Interviewer: The target is a bacterial protein, an Activator of Hsp90 ATPase homologue 1/2-like C-terminal domain-containing protein, possibly shown as just one domain. Its sequence: MKESDRIKVSVMVEAPLDFVWTCWVTPKHITQWNHASPDWHTPGATNDLKEDGRFSYRMEAKDGSVGFDFEGTYTEIKEKERIAFTLDDGRGVRVLFIPKEDGVLVEETFDPEEENSKELQRSGWQAILNSFKTYVESKNK
The binder is a nanobody, a single-domain antibody of 113 residues, numbered sequentially along the chain. The starting design: QVQLQESGGGLVQPGGSLRLSCAASGTDSLLFDLGWYRQAPGKERELVASIPLFGRKFYAESVEGRFTISRDNVKNTLYLQMNSLKPEDTAMYYCRDFSSGSWGQGTQVTVSS
What does the binding site look like?

Designer: It is a greasy patch with a charged rim. The target's helices supply L120, S123, G124, W125 and I128, and its strands supply M59, F68 and F70. Around them lie loops carrying W40, V66 and the acids D39, D63, E113 and E115. The structures and the verdicts on binding here are all calculated; none is a laboratory measurement.

Interviewer: The first candidate is S99D. What does S99 do, and would this mutation be a predicted step backward for the binder?

Designer: S99 sits in CDR3 and only grazes the target's S37, P38 and D39. No, the prediction is a step forward, and a large one, so S99D joins the running best. D99 now hydrogen-bonds to the target's S37. In the framework, R71 gains a hydrogen bond to N116 and N73 touches L120. A likely reason is that the longer, charged side chain gives S37 a polar partner that serine doesn't.

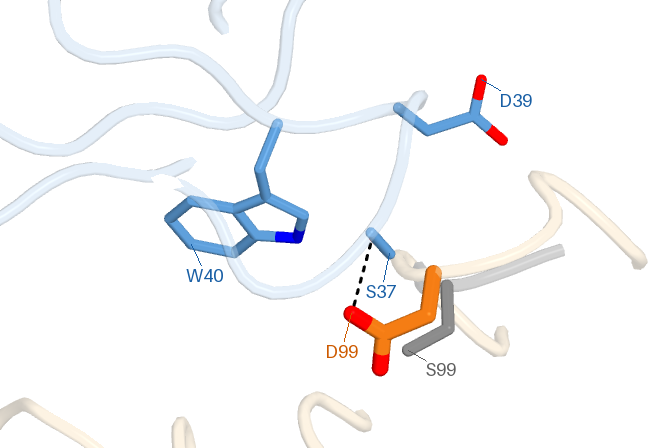
S99D, with the old side chain in gray, the new one in orange and the target's S37, D39 and W40 in blue. Each close-up shows one of several predicted models, with close polar atoms joined by dashes; only those that persist from model to model count as bonds in the text.

Interviewer: Next, F32I in CDR1. Is this variant a predicted gain or loss for binding, in your view?

Designer: F32 lies against the target's A36, L120, S123, G124 and A127. Seemingly a loss, and the predicted drop is large, so F32 stays. With isoleucine, the model no longer places the binder on this site with any confidence, so there are no new contacts to read. Isoleucine is greasy too, but smaller and without a ring, so the site probably needs the phenylalanine's flat aromatic bulk.

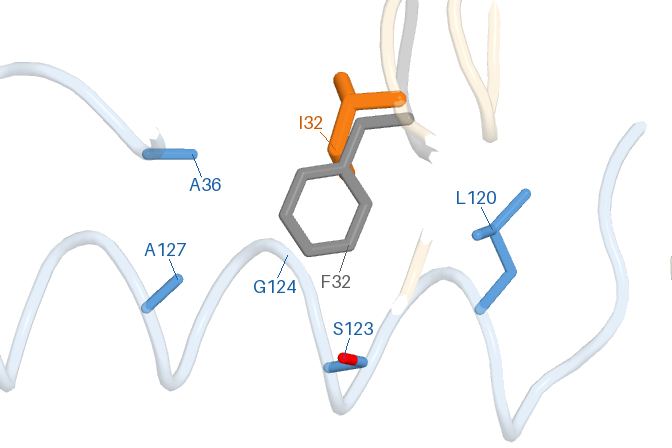
F32I laid onto the earlier design's pose, near the target's A36, L120, S123, G124 and A127.

Interviewer: Now a double candidate, L30P+D33N, both in CDR1. Compare it with the running best: which is predicted to bind the target more tightly?

Designer: L30 rests on the target's E119 and L120, while D33 contacts W40 and hydrogen-bonds to it. The variant is predicted to bind more tightly, by a plain margin, and both mutations are carried forward. P30 now meets S123 instead, and N33 still lies against W40 but without the hydrogen bond. The contacts don't explain the gain, and nothing here separates the two mutations.

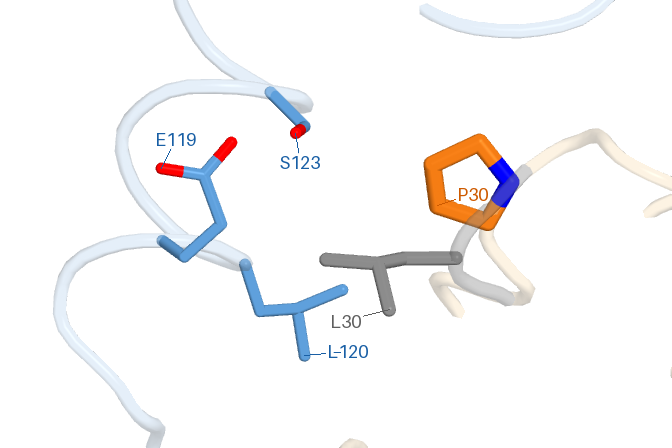
L30P, near the target's E119, L120 and S123.

Interviewer: L53I+G101W pairs a CDR2 mutation with a CDR3 one. Does it reduce the binder's predicted affinity for the target?

Designer: L53 touches the target's N116, L120, Q121 and G124; G101 merely brushes D39. Yes, predicted affinity falls, plainly though not drastically, so neither mutation is kept. I53 loses G124 and holds the other three. W101, for all its size, still only brushes D39. A bulky aromatic that finds no surface to cover probably brings little benefit, but the pair doesn't show which mutation does the harm.

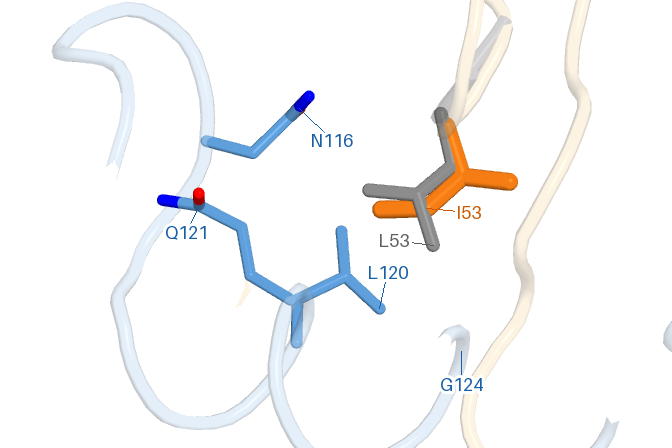
L53I, near the target's N116, L120, Q121 and G124.

Interviewer: R96K swaps one positive residue for another in CDR3. Is complex formation with the target predicted to be favoured or disfavoured?

Designer: R96 forms a salt bridge with the target's D63 and a hydrogen bond to S65. Neither; formation is predicted to be unaffected, and the running best keeps its arginine. K96 retains the salt bridge but gives up the bond to S65. It seems the positive charge facing D63 is what counts here, and lysine supplies that as well.

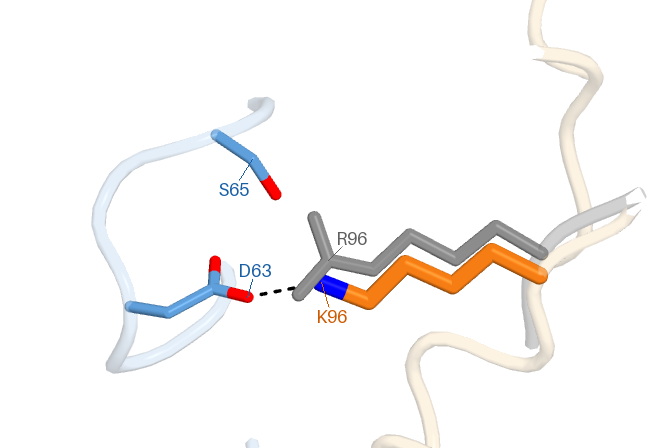
R96K, facing the target's D63 and S65.

Interviewer: The next candidate is L31I+P52F. Tag it, by prediction, with one of: better, worse, tie.

Designer: L31, in CDR1, just skims the target's L120, and P52, in CDR2, sits on F68. Better, by a plain predicted margin, and both mutations enter the running best. I31 still just skims L120. F52 covers W40, V66 and F68, and its backbone hydrogen-bonds to N116. Nearby, the backbones of F54 and G55 gain hydrogen bonds to R91 and E113, and R56 reaches F68. In exchange, F32 loses A127, and L53 loses N116 and L120. The new aromatic surface on a greasy patch is the likelier source of the gain, though the mutations aren't tested apart.

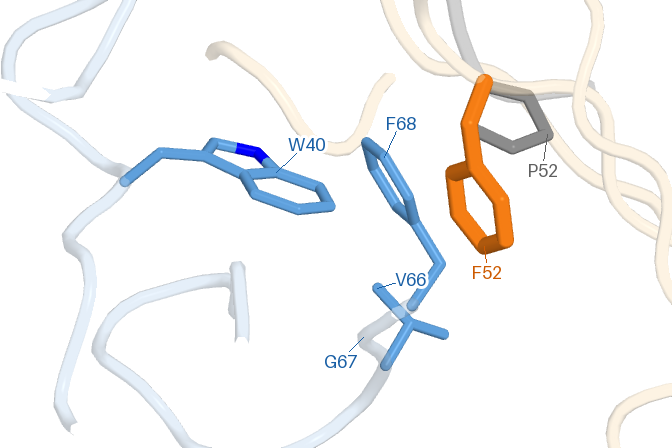
P52F, near the target's W40, V66, G67 and F68.

Interviewer: K57H+D99W changes two charged residues. Would it be a predicted step backward for this binder?

Designer: K57, in CDR2, has a salt bridge with the target's E115, and D99 holds its hydrogen bond to S37. Yes, binding is predicted to worsen, and by a lot, so both residues stay. The model finds no dependable placement for the variant. Histidine is mostly uncharged at neutral pH and tryptophan has no charge at all, so the pair probably forfeits both polar anchors. Which loss matters more is unknown.

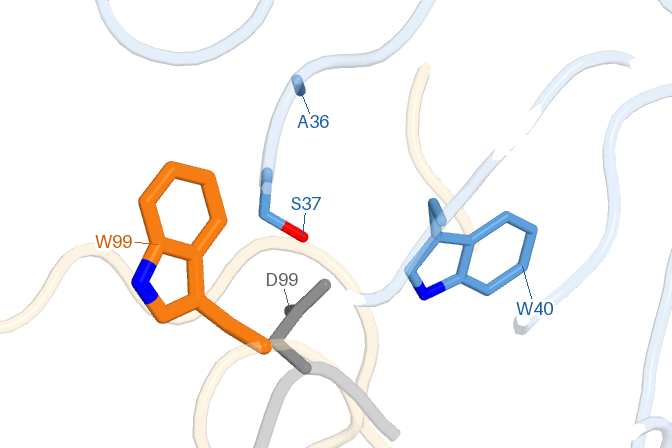
D99W, near the target's A36, S37 and W40.

Interviewer: And F54L+G55H, side by side in CDR2? Is this variant a predicted gain or a loss?

Designer: F54 is buried among the target's M59, F68, F70, W125 and I128, with its backbone bonded to R91. G55 offers a backbone hydrogen bond to E113. Seemingly a loss, and a large one by prediction; the running best is unchanged. L54 keeps the R91 bond but no longer reaches M59 or I128. H55 leans on E113 and E115 but loses the backbone bond. Leucine is smaller than phenylalanine and probably fills the greasy patch less well, though H55 may share the blame.

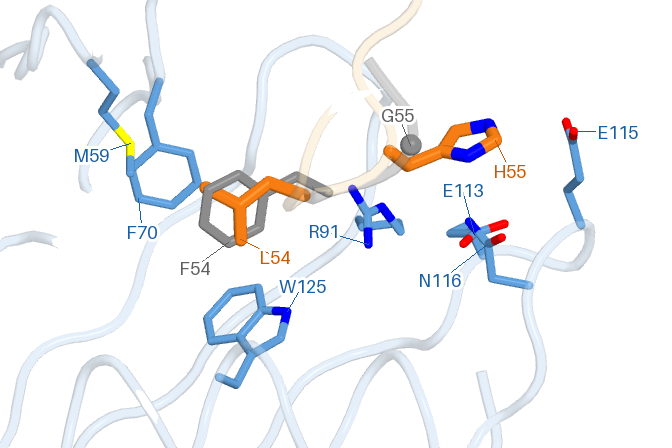
F54L+G55H, near the target's M59, F70, R91, E113, E115, N116 and W125.

Interviewer: S100R puts a positive charge in CDR3. Compare it with the running best: which is expected to be the tighter binder?

Designer: S100 has only a glancing contact with the target's D39. Neither; the two are predicted to be equivalent, and the serine stays. R100 also has just a glancing contact with D39. Opposite charges could attract here, but the model shows no salt bridge, which fits the flat result.

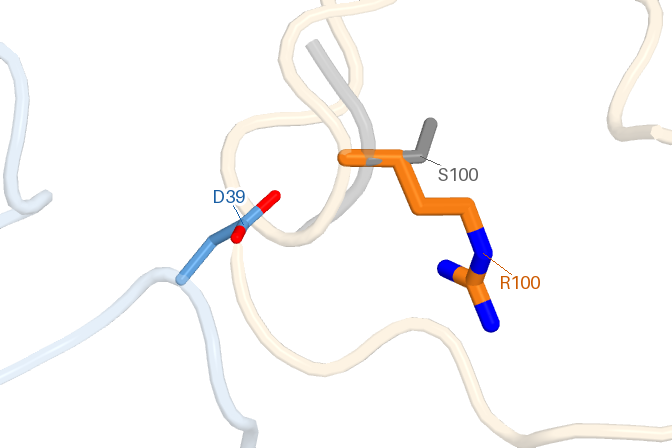
S100R, near the target's D39.

Interviewer: Now F32L+D99E. Does this pair reduce predicted affinity for the target?

Designer: F32 now touches the target's A36, L120, S123 and G124, and D99 bonds to S37. Yes, it is predicted to reduce affinity, by a plain margin, so the running best stands. L32 keeps only L120 and G124. E99 holds the bond to S37 and adds one to W40. The extra bond doesn't rescue the pair. The smaller, ringless leucine is the likelier culprit, since F32I alone is also predicted to hurt.

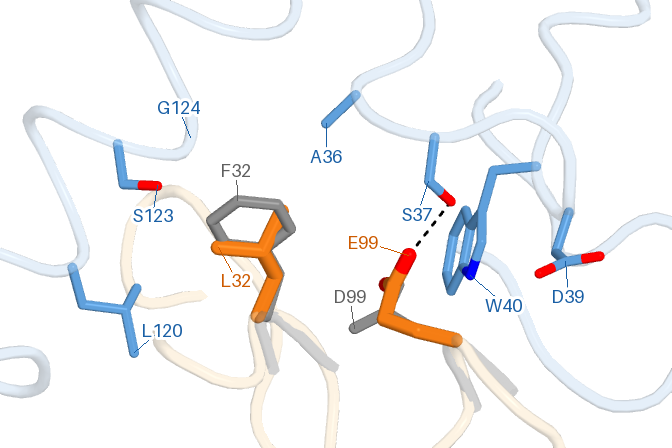
F32L+D99E, near the target's A36, S37, D39, W40, L120, S123 and G124.

Interviewer: N33F+S100V makes two polar positions greasy. Is complex formation predicted to be favoured or disfavoured?

Designer: N33 rests on the target's W40, and S100 still only glances off D39. Neither; predicted formation is unaffected, and neither mutation is adopted. F33 spreads over S37, W40 and F68, while V100 does no more than S100 did. The backbone of D99 gains a hydrogen bond with the backbone of D39, but R71 loses its bond to N116. The gains and the loss may simply cancel.

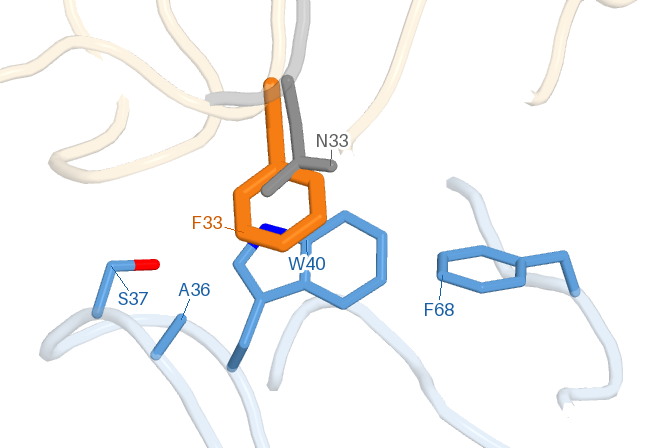
N33F, near the target's A36, S37, W40 and F68.

Interviewer: F32V+D99R: better, worse or tie, by prediction?

Designer: The starting contacts are the same: F32 against the target's A36, L120, S123 and G124, and D99 bonded to S37. Worse, by a large predicted margin, so both residues remain. The model can't settle on a trustworthy placement. Valine is smaller still and has no ring, and arginine reverses the charge at 99. Either could be harmful, and the pair doesn't tell them apart.

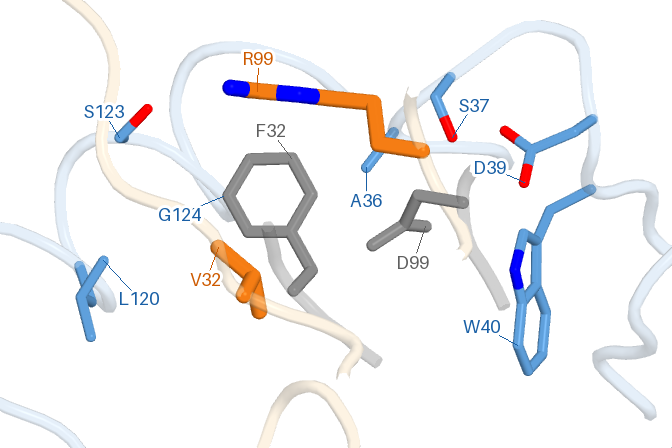
F32V+D99R, near the target's A36, S37, D39, W40, L120, S123 and G124.

Interviewer: G55A adds a single methyl group. Would it be a predicted step backward?

Designer: G55 contributes its backbone hydrogen bond to the target's E113. No, more like standing still, by prediction, and the glycine stays. A55 loses that bond but rests against E113, while the backbone of R71 picks up a hydrogen bond to E115. Alanine is probably small enough for the interface to adjust around it.

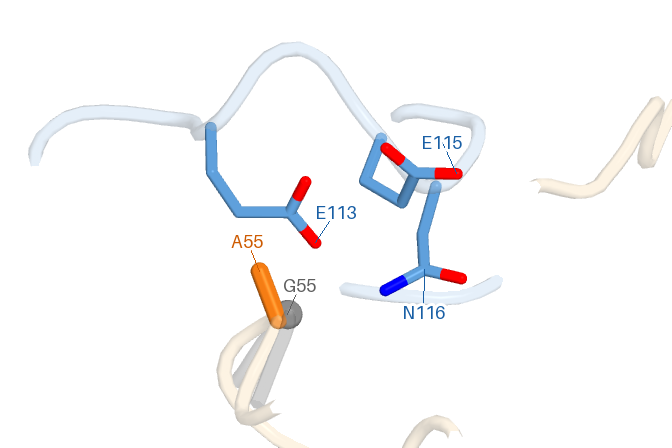
G55A, near the target's E113, E115 and N116.

Interviewer: F52Y adds a hydroxyl group to the ring. A predicted gain or a loss?

Designer: F52 covers the target's W40, V66 and F68, with its backbone bonded to N116. Seemingly neither; the prediction is a wash, and F52 is retained. Y52 makes exactly the same contacts. The aromatic ring likely does the work, and the hydroxyl finds no partner on the target.

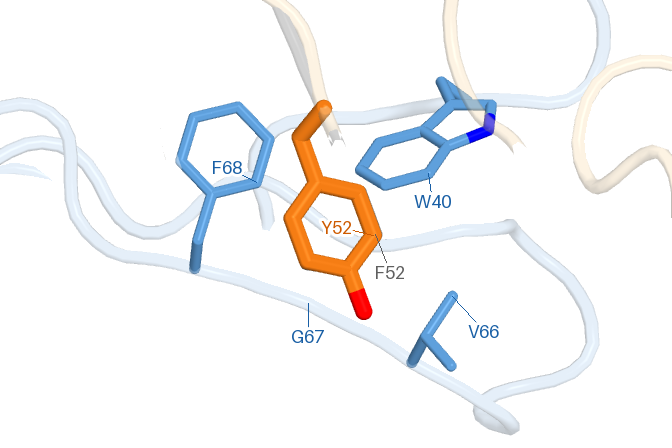
F52Y, near the target's W40, V66, G67 and F68.

Interviewer: F52W+F54D alters both CDR2 aromatics. Which is predicted to bind more tightly, this candidate or the running best?

Designer: F52 has the contacts just described, and F54 sits among the target's M59, F68, F70, W125 and I128, its backbone bonded to R91. The running best is, by a large predicted margin. The variant has no reliable modelled placement. A negative charge in so greasy a spot is a probable cause, which points towards F54D, but W52 is never tested alone.

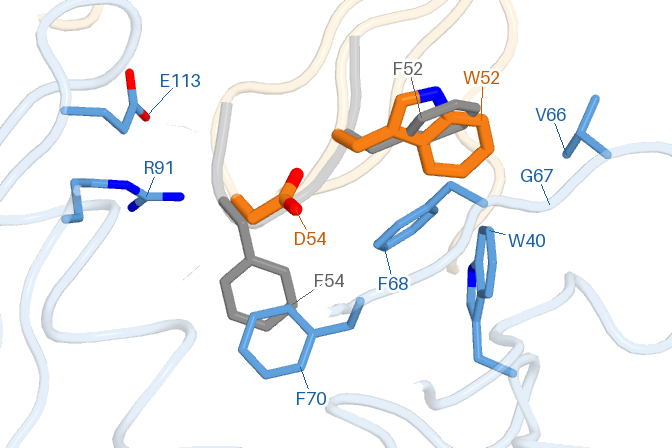
F52W+F54D, near the target's W40, V66, G67, F68, F70, R91 and E113.

Interviewer: And G55V+R56Y, also in CDR2? Does it reduce predicted affinity?

Designer: G55 has its backbone bond to the target's E113. R56 lies on F68, and its side chain hydrogen-bonds to the backbone of D69. Yes, predicted affinity drops sharply, and the running best holds. V55 touches E113 and E115 but loses the backbone bond. Y56 keeps F68 but loses D69. R96 regains a bond to S65, while P30 lets go of S123. Losing two hydrogen bonds probably hurts, though the share of each mutation is unclear.

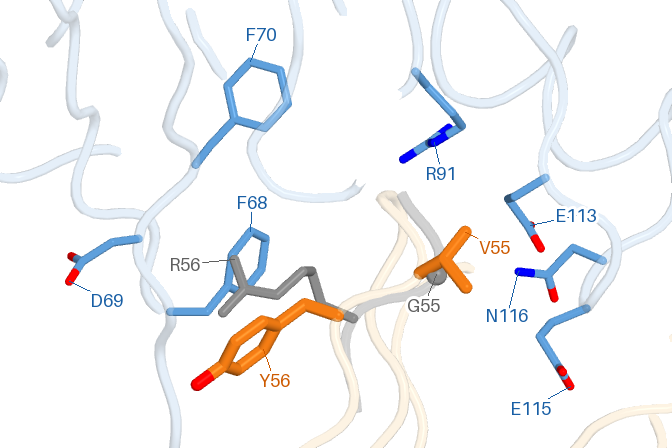
G55V+R56Y, near the target's F68, D69, F70, R91, E113, E115 and N116.

Interviewer: So which design stands at the end?

Designer: The one carrying S99D, L30P, D33N, L31I and P52F, predicted to bind far better than the start. The final sequence: QVQLQESGGGLVQPGGSLRLSCAASGTDSPIFNLGWYRQAPGKERELVASIFLFGRKFYAESVEGRFTISRDNVKNTLYLQMNSLKPEDTAMYYCRDFDSGSWGQGTQVTVSS

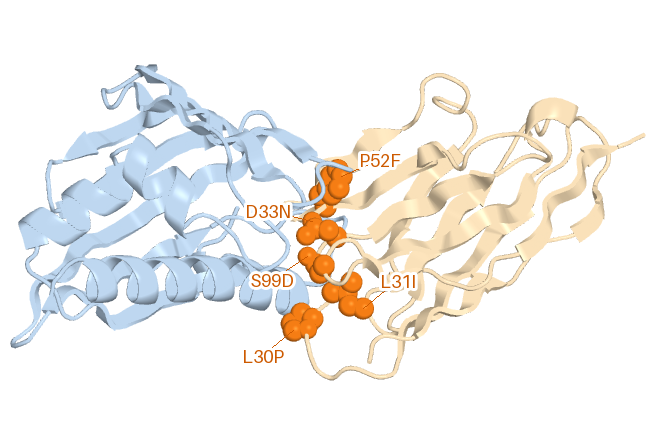
The whole final complex, target in pale blue and binder in pale orange, with the side chains that differ from the start as orange spheres.

Interviewer: What does this target want from a binder?

Designer: The predictions favor aromatic side chains on the greasy patch. At 32, phenylalanine looks essential: isoleucine alone is costly, and leucine and valine fall in losing pairs. At 54, phenylalanine also looks best, though leucine and aspartate are tried only alongside other mutations. At 52, phenylalanine and tyrosine serve equally well.

Around the rim, they favor matched polarity. Position 96 wants a positive charge facing the target's D63, and arginine or lysine will do. K57 pairs with E115 and is best left alone, though its one replacement comes in a pair. Position 99 favors aspartate, which reaches S37; glutamate, tryptophan and arginine all appear in losing pairs.

Position 55 wants to stay small: alanine is tolerated, while histidine and valine appear only in losing pairs. R56 deserves caution for the same reason. Positions 33 and 100 look forgiving, so they offer little leverage.

What to avoid is trimming the aromatics at 32 and 54, putting a charge into the greasy patch, or giving up polar partners at the rim. Whether any of these designs really binds remains unknown.